A binder for this site on a bacterial type 11 methyltransferase faces a mixed chemical problem. The surface is built largely from loops and helices, with aromatic and aliphatic side chains lying among charged ones. Covering nonpolar groups is generally favorable, but stripping water from a charge is costly unless the binder supplies a polar partner. The binder here is a nanobody, which approaches the site with its three variable loops, CDR1, CDR2 and CDR3. Nothing has been measured: all structures and all effects on binding are a model's predictions.

Target sequence: MKSIHYILFALCLYTCGTNASAQTRYLNKAGDPNGIDKWYMGRQIAHVMSHFGIEWLERPEREFEENTTTLIKNLQLQPGMNVADIGAGSGYHSRLISKQIEKGKVYAVDVEPIMLVYLKQRIVQENLQNIVPVLGTISSVSLPNESVDMMLLVDVYHEFSYPYEMSQSMFNALKPNGKLVLVEFRAEDESVPIKTIHKMSEAQAVKELKAVGFRLEKNMKNLPWQHCMIFIKE

Starting nanobody: ELQLVESGGGLVQAGGSLTVSCAASGFPINYFLMHWSRQAPGKERELVATIKIDGKTQYADTVKGRFTISRDNAKNTLYLQMNSLKPEDTAMYYCARDVSPRPNSYYWGQGTQVTVSG

Modelled complex:
């Protein structure tokens, strides 16, 4: 049978038909209006921020709320590393990573072409020669297998409409022993002033990333409102 | 410049119908969650209807079956068709763009008054 990738909402029946079936990964179900009525492993997927949300991404208070300096320090970046910034948006983190890896490259991946236009403008304005814009898809980071040492995802994983396929794509693009750094607002902390659907728990992140072969190495507990979860591909 | 301008409010008899409109400028409405909310005198603002980016809709139980939210992307305009109006539907009706991810971070229009007499 030619594999057409089935993302089927079936009636949860594994006995339908006379042919082999794929396990249903996604459930279509109404929920929080800020979601897309699609559920993965018990979590509703949040709708993605468009390029018209760029003022949020570039808000002046971002350093205080996210402590970006500590986040970048947590990455332990080395000259010559190849790092992917997944959901790069306007390049807020890409520019900071670029400065730490000197001869390495930042692959700034986004699914929206217009976001890459804004990123290219930042590259020119700040003379950031080692940032490479990459157009991803809703199911792939569009990077070669085993091409990067590290991936950074800041506030983006909870919005992936195909998190299993995207996570497989990320796993494949990482070198052996490569690291996936997942930064998400803490769902466990009611005092974090972020909508619940835009938060993620450590337990949920571990469940989802373990499903594609990642292992949680540690969660750095030193950001004001967010997890900094370091997953490893072995 | 980002702007939301509601219109079409007025006085209507109980059991009647009315459509209110919200003309948006500065952003395309189909890229955001868009809401109609209402505020009756002395009450807190309440969500009435939502249209999602994919066009799916949600309604408050108090208006389900009577109200219809829709949009015209070419005109960049949001609509609320209100049928079988009741005196308790009397309120200022506001169009809102939902600014995710902060809670209660909406961009609001100035509103249009709907008064249901009966």
């Amino acid at each position: 049978m030619k594999s057409i990738h089935y993302i089927l909402f079936a009636l949860c029946l594994y006995t339908c038909g006379t042919n082999a079936s794929a396990q249903t990964r996604y459930l279509n179900k109404a929920g929080d209006p800020n979601g897309i009525d699609k559920w993965y492993m018990g979590r509703q997927i949040a709708h993605v921020m468009s390029h018209f949300g760029i003022e949020w991404l570039e808000r002046p208070e971002r350093e205080f709320e996210e402590n970006t300096t500590t986040l970048i320090k947590n990455l332990q970046l080395q000259p010559g590393m190849n790092v992917a910034d997944i959901g790069a948006g306007s390049g807020y983190h890409s520019r900071l990573i670029s400065k730490q890896i000197e001869k390495g490259k930042v692959y700034a991946v986004d699914v929206e072409p217009i976001m890459l236009v804004y990123l290219k403008q930042r590259i020119v304005q700040e003379n950031l020669q080692n940032i490479v814009p990459v157009l991803g898809t809703i199911s792939s980071v569009s990077l070669p297998n085993e091409s990067v040492d590290m991936m950074l995802l800041v506030d983006v994983y909870h919005e992936f409409s195909y998190p299993y396929e995207m996570s497989q794509s990320m796993f494949n693009a990482l070198k052996p022993n490569g690291k996936l750094v997942l930064v998400e607002f803490r769902a466990e902390d009611e005092s974090v002033p972020i909508k619940t659907i835009h938060k993620m728990s450590e337990a949920q992140a571990v469940k989802e990333l373990k499903a594609v072969g990642f292992r949680l190495e540690k969660n750095m507990k030193n950001l004001p409102w967010q997890h900094c979860m370091i997953f490893i591909k072995e | 410049e980002l702007q939301l301008v509601e219109s079409g409010g007025g006085l209507v008899q109980a059991g009647g119908s009315l459509t209110v409109s919200c003309a948006a400028s500065g952003f395309p409405i189909n890229y955001f969650l868009m809401h109609w909310s209402r505020q009756a005198p002395g009450k807190e603002r309440e969500l009435v209807a939502t249209i999602k980016i994919d066009g799916k809709t949600q309604y408050a139980d108090t208006v389900k079956g009577r109200f219809t939210i829709s949009r015209d992307n070419a005109k960049n305009t949001l609509y609320l068709q209100m049928n079988s109006l009741k005196p308790e539907d009397t309120a200022m009706y506001y169009c809102a763009r939902d600014v995710s991810p902060r809670p209660n971070s909406y961009y609001w229009g100035q509103g249009t008054q709907v008064t249901v007499s009966g």

Residues are numbered sequentially along each chain, without an antibody numbering scheme. In the starting model, CDR1 gathers around target Phe52, CDR2 meets target Pro33, Asp37 and His47, and CDR3 lies against target Trp56 and the loop from Pro193 to Lys195. Each design mutates the baseline, meaning the best nanobody so far.

## Design 1: T50L and Q58Y

Two CDR2 residues change together. Binder Thr50 only grazes target Pro33, while Gln58 rests on that proline and hydrogen-bonds to the backbone of target Gly31. In the T50L/Q58Y variant, predicted recognition of the target is about the same, and the baseline stands.

Leu50 packs against the proline and binder Lys56 gains a salt bridge to target Asp37, but Tyr58 finds no steady partner and binder Leu33 leaves target His47. The gains and losses may cancel.

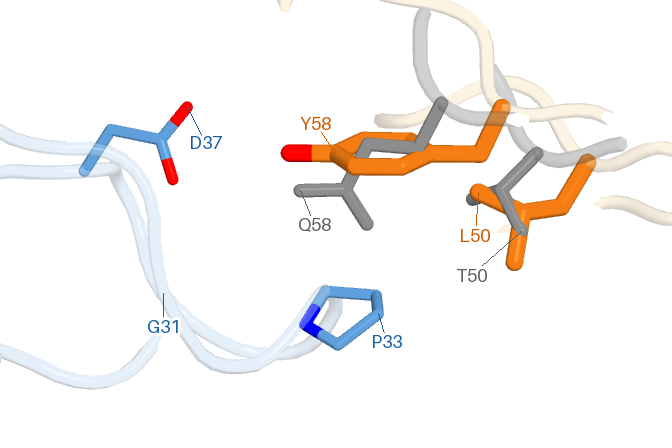
T50L and Q58Y near target Gly31, Pro33 and Asp37, with old side chains in gray, new ones in orange and target residues in blue. Throughout, dashed lines are the polar contacts of just the one model drawn; the description keeps to bonds found in a majority of the models.

## Design 2: Y31F and R102W

Binder Tyr31 touches target Ser50, His51 and Phe52. In CDR3, Arg102 lies on target Trp56, near Arg59, and forms salt bridges with target Glu61 and Glu65. With Y31F and R102W, modelled target engagement is greatly reduced.

The model cannot place this variant reliably, so no contacts explain the loss. The missing hydroxyl, the bulky indole or both could be responsible.

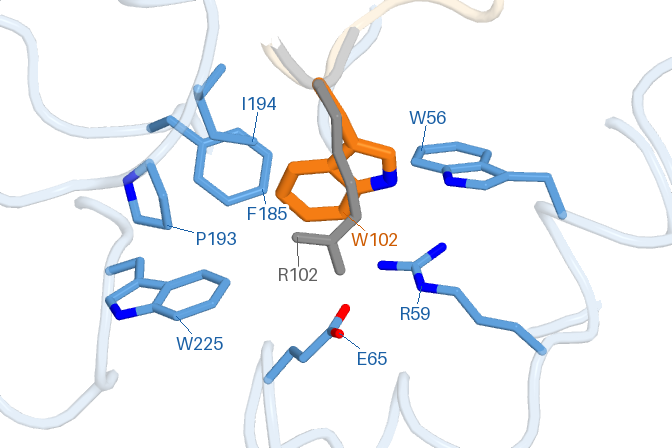
R102W with target Trp56, Arg59, Glu65 and Ile194.

## Design 3: L33H

Leu33, in CDR1, sits against target Asn34 and His47. The L33H binder is predicted to hold more loosely than the baseline. No dependable binding geometry emerges, so the idea that a polar ring fits here less well than leucine remains a conjecture.

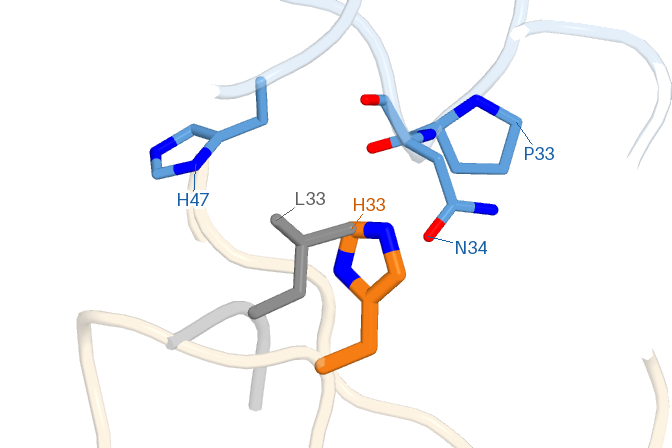
L33H with target Pro33, Asn34 and His47.

## Design 4: P103M

Binder Pro103 lies along target Pro193, Ile194 and Lys195. Built from the baseline, the P103M variant is computed to be neither stronger nor weaker, and it is not retained.

Met103 keeps these neighbors and adds a backbone hydrogen bond to target Pro193, plausibly using the amide hydrogen that proline lacks. Greater loop flexibility, or the lost contact between binder Leu33 and target His47, may offset that bond.

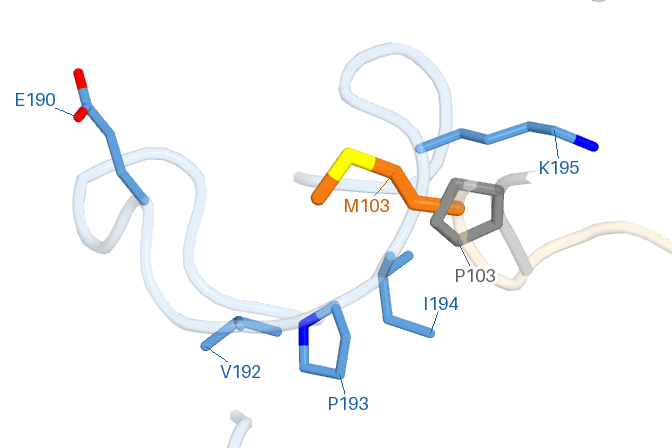
P103M beside target Pro193, Ile194 and Lys195.

## Design 5: Y31F and R102E

Binder Tyr31, beside target Ser50, His51 and Phe52, again loses its hydroxyl, while Arg102, the partner of target Glu61 and Glu65, reverses its charge. Once Y31F and R102E are in the sequence, affinity is expected to be much lower.

The complex is too uncertain to interpret. Repulsion between the new carboxylate and the target glutamates is plausible, but this design and Design 2 share Y31F, whose own effect is unknown.

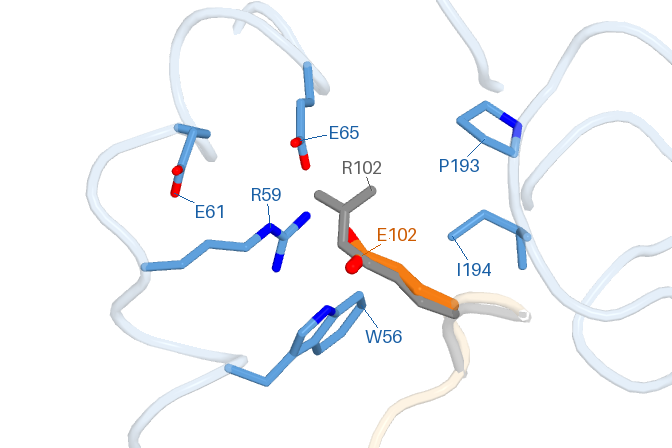
R102E with target Trp56, Arg59, Glu61 and Glu65.

## Design 6: P101W

Pro101, in CDR3, touches target Trp56, Ile194 and His198, and its backbone hydrogen-bonds to that of target Lys195. In the P101W variant, predicted recognition is better, and this becomes the baseline.

Trp101 preserves those interactions, hydrogen-bonds to target His198, and reaches target Met49, Asp155, His158, Glu159 and Phe185. The indole appears to fill a partly polar pocket that proline leaves largely empty, outweighing the loss of binder Leu33's contact with target His47.

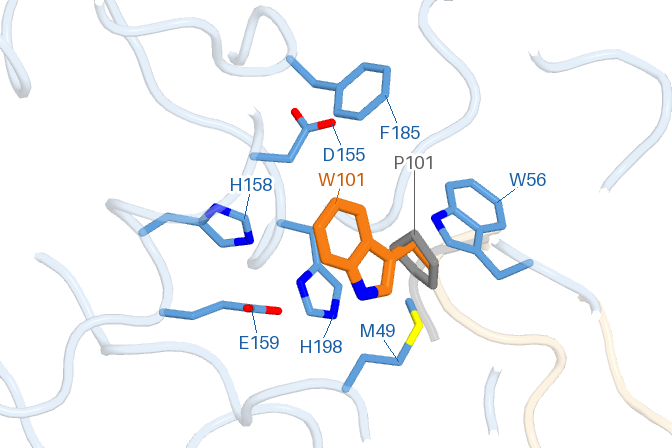
P101W among target Met49, Trp56, Asp155, His158, Glu159, Phe185 and His198.

## Design 7: S100L and R102Y

Binder Ser100 touches target Trp56 and makes a backbone hydrogen bond to target Lys195. Binder Arg102 also meets that tryptophan and pairs with target Glu65, close to the like charge of target Arg59. Together, S100L and R102Y improve modelled engagement, and both are carried forward.

Leu100 keeps serine's interactions and adds target Met49 and Gly53. Tyr102 packs against target Trp56, Glu65 and Ile194 and hydrogen-bonds to the glutamate, although binder Lys52 loses a hydrogen bond to the backbone of target Gly35. Added nonpolar contact and relief of repulsion may both help, but neither mutation can be credited alone.

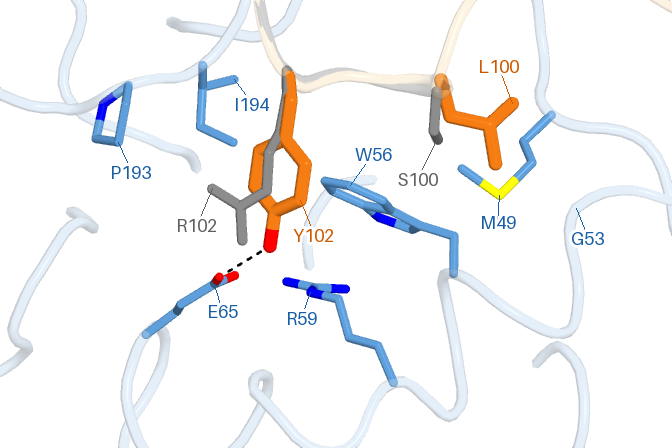
S100L and R102Y with target Met49, Gly53, Trp56, Arg59, Glu65 and Ile194.

## Design 8: W101E

Glutamate replaces binder Trp101, whose pocket includes target Asp155, Glu159 and Phe185. The prediction is for a far looser binder than the baseline.

Glu101 retains the hydrogen bonds to target Lys195 and His198 but packs only against target Met49, Trp56 and His198, and binder Tyr102 loses its contact with target Trp56. Reduced packing and a negative charge close to target Glu159 probably both contribute.

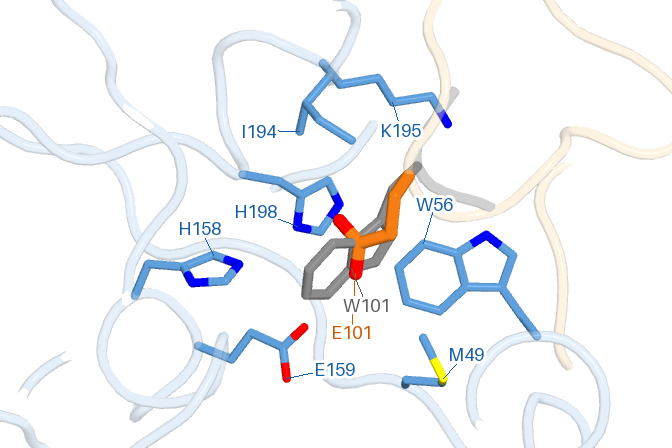
W101E with target Met49, Trp56, Glu159 and His198.

## Design 9: W101A

Alanine trims binder Trp101 to a methyl group, removing the ring that lies among target Met49, Trp56 and Phe185. Made from the baseline, W101A is predicted to be much the weaker binder. The model settles on no trustworthy arrangement, but because alanine adds no charge, the result suggests that the indole itself matters.

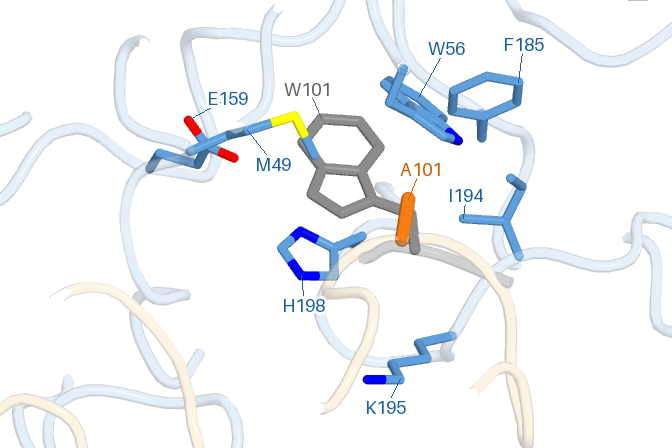
W101A with target Met49, Trp56, Phe185 and His198.

## Design 10: W101D and P103Y

Binder Trp101 reaches target Asp155 and Glu159 within its pocket, while Pro103 rests on target Pro193 and Ile194. With W101D and P103Y in place, expected affinity is far lower.

The new contacts cannot be assigned with confidence. A short acidic side chain seems poorly matched to the pocket, though this pair does not separate its effect from that of the tyrosine.

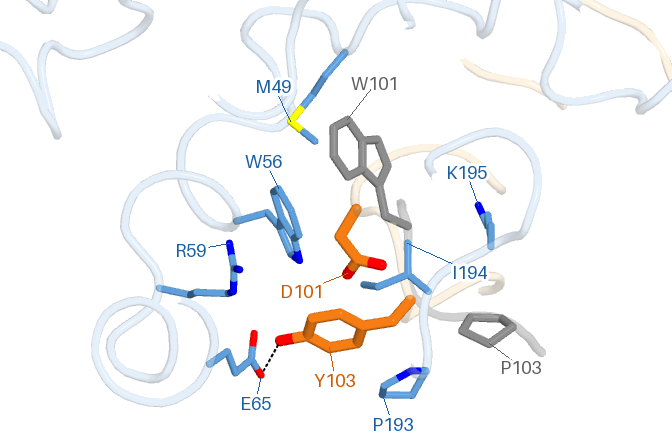
W101D and P103Y with target Met49, Trp56, Pro193, Ile194 and Lys195.

## Design 11: P28I

Pro28, in CDR1, lies against target Phe52. In the P28I variant, computed recognition of the target is poorer.

Ile28 still meets the phenylalanine, but binder Tyr31 no longer touches target Ser50. Proline restricts the backbone, so it may hold CDR1 in a shape that positions the nearby tyrosine.

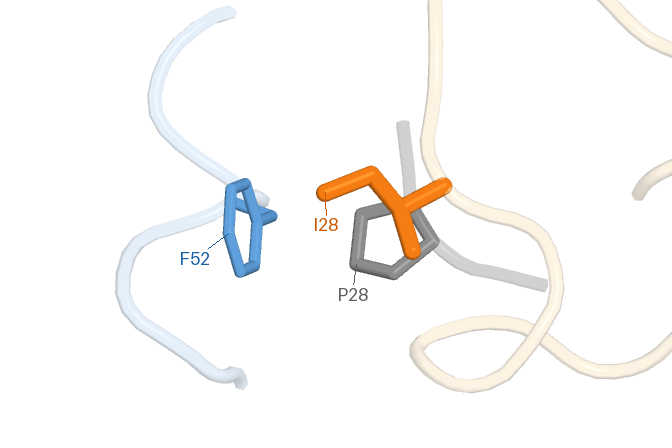
P28I beside target Phe52.

## Design 12: D54T and L100T

Asp54, in CDR2, sits near the like charge of target Asp37, and binder Leu100 contacts target Met49, Gly53 and Trp56. The modelled effect of D54T with L100T is reduced engagement.

Thr54 has no lasting target contact. Thr100 keeps target Trp56 and the backbone hydrogen bond but loses the methionine and glycine. The shorter side chain may cost more than removing the repulsion returns, although neither mutation is tested alone.

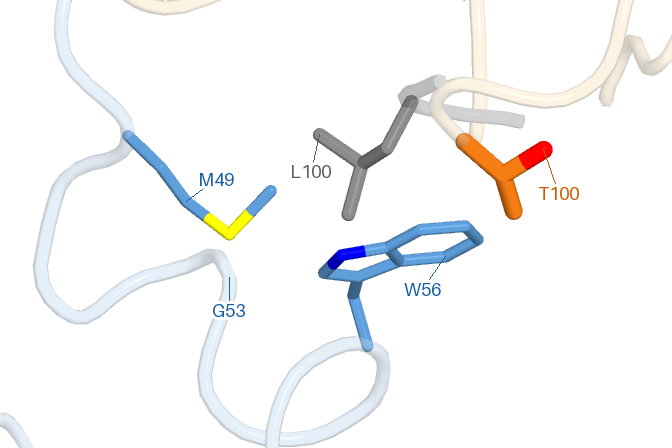
L100T with target Met49, Gly53 and Trp56.

## Design 13: Y31L and P103V

In the baseline, binder Tyr31 touches target Ser50 and Phe52, and Pro103 touches target Pro193 and Ile194. The Y31L/P103V nanobody is predicted to bind less tightly.

Val103 adds contact with target Lys195 and a backbone hydrogen bond to target Pro193. However, Leu31 keeps only the phenylalanine, and binder Leu100 loses target Gly53. These losses may dominate, but each mutation's share is unresolved.

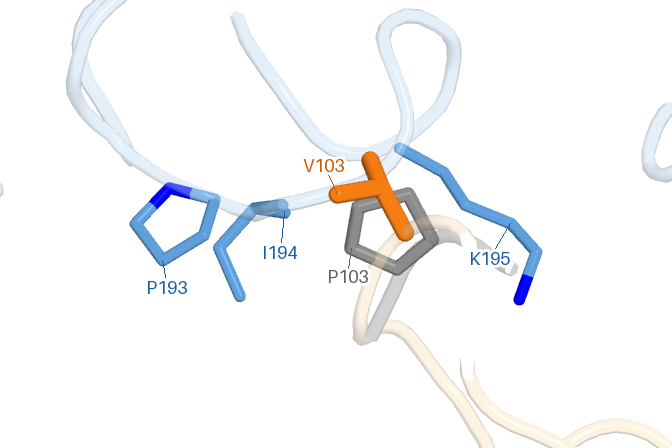
P103V beside target Pro193, Ile194 and Lys195.

## Design 14: W101D

Aspartate alone now replaces binder Trp101, the neighbor of target Asp155, His158 and Glu159. This variant of the baseline is computed to be a far weaker binder.

Its position on the target is uncertain, but the loss evidently does not require P103Y. Aspartate probably underfills the pocket while bringing negative charge toward acidic residues.

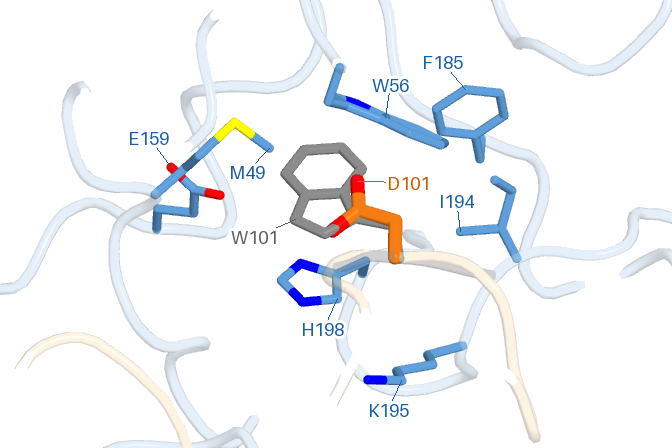
W101D with target Trp56, Glu159, Phe185 and His198.

## Design 15: Y31R

Arginine replaces binder Tyr31, which spans target Ser50 and Phe52. Once Y31R is in the sequence, affinity is expected to fall.

Like leucine at this position, Arg31 touches only the phenylalanine. This single mutation suggests that tyrosine's broad, rigid side chain covers the patch better than a flexible, charged one.

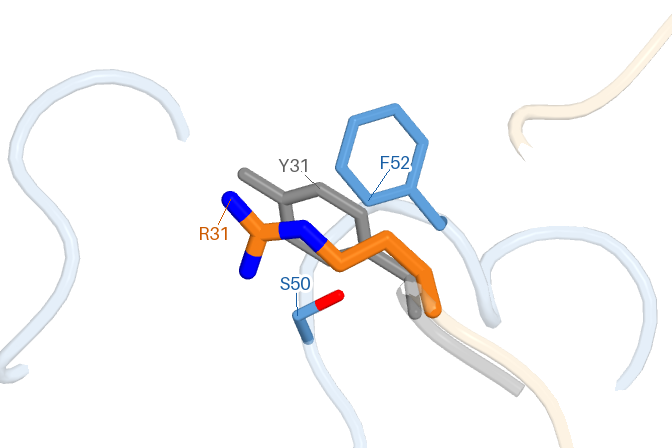
Y31R beside target Ser50 and Phe52.

## Design 16: W101Q

Glutamine puts a neutral amide where binder Trp101 fills the pocket and hydrogen-bonds to target His198. In the W101Q variant, predicted recognition is much poorer.

Gln101 keeps the backbone bond to target Lys195 but packs only against target Trp56 and His198. Since no charge is introduced, lost packing is the likeliest explanation common to all the replacements of this tryptophan.

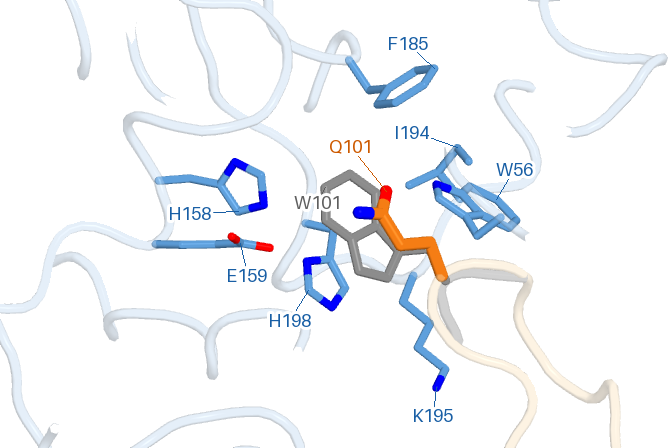
W101Q with target Trp56, His158, Phe185, Lys195 and His198.

## Design 17: K52R

Lys52, in CDR2, rests on target Pro33 and forms a salt bridge with target Asp37. K52R improves modelled engagement relative to the baseline and is kept.

Arg52 has the same partners, while binder Pro103 regains contact with target Lys195. A guanidinium group may pair with the carboxylate in a more favorable geometry, but the contacts do not clearly explain the gain.

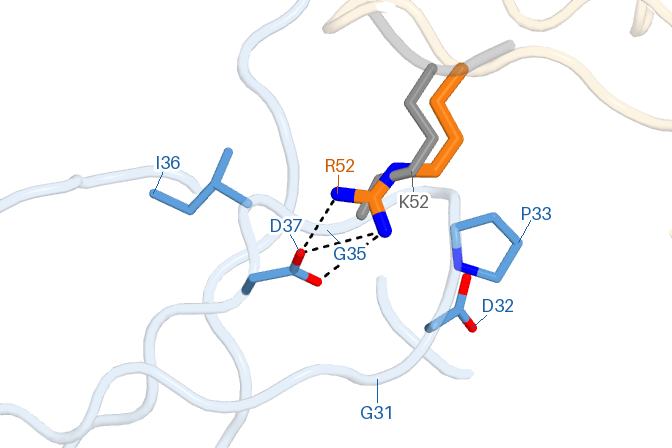
K52R with target Pro33, Gly35 and Asp37.

## What the target favors

The best design carries K52R, S100L, P101W and R102Y. It is predicted to bind far better than the starting nanobody, with moderate confidence in the modelled interface.

Final nanobody: ELQLVESGGGLVQAGGSLTVSCAASGFPINYFLMHWSRQAPGKERELVATIRIDGKTQYADTVKGRFTISRDNAKNTLYLQMNSLKPEDTAMYYCARDVLWYPNSYYWGQGTQVTVSG

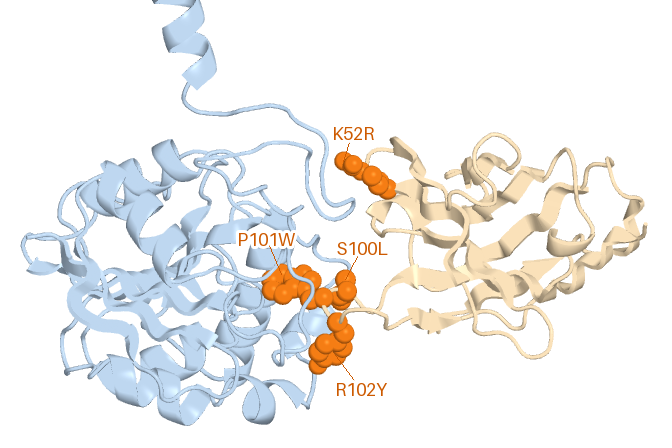
The whole final complex, with the target in pale blue, the binder in pale orange and the side chains that differ from the start as orange spheres.

Above all, the predictions favor tryptophan at binder position 101, where it fills the target pocket lined by Met49, Trp56, His158, Phe185 and His198. On either side, they favor the combination of a nonpolar Leu100 and a Tyr102 that can both pack and hydrogen-bond to target Glu65. Position 103 accepts methionine in the starting nanobody, though the added backbone bond brings no net predicted gain.

Around this center, the favored binder keeps Pro28 and Tyr31 against target Phe52, Leu33 against target Pro33 and Asn34, and arginine at position 52 facing target Asp37. Its Lys56, Arg97 and Asp98 form salt bridges with target Asp37, Glu55 and Lys195, respectively, although their importance is untested.

The predictions argue most strongly against small or acidic residues, or glutamine, at position 101, and against pairing Y31F with tryptophan or glutamate at position 102. They also favor leaving CDR1 intact, since every design that alters it is expected to bind more weakly.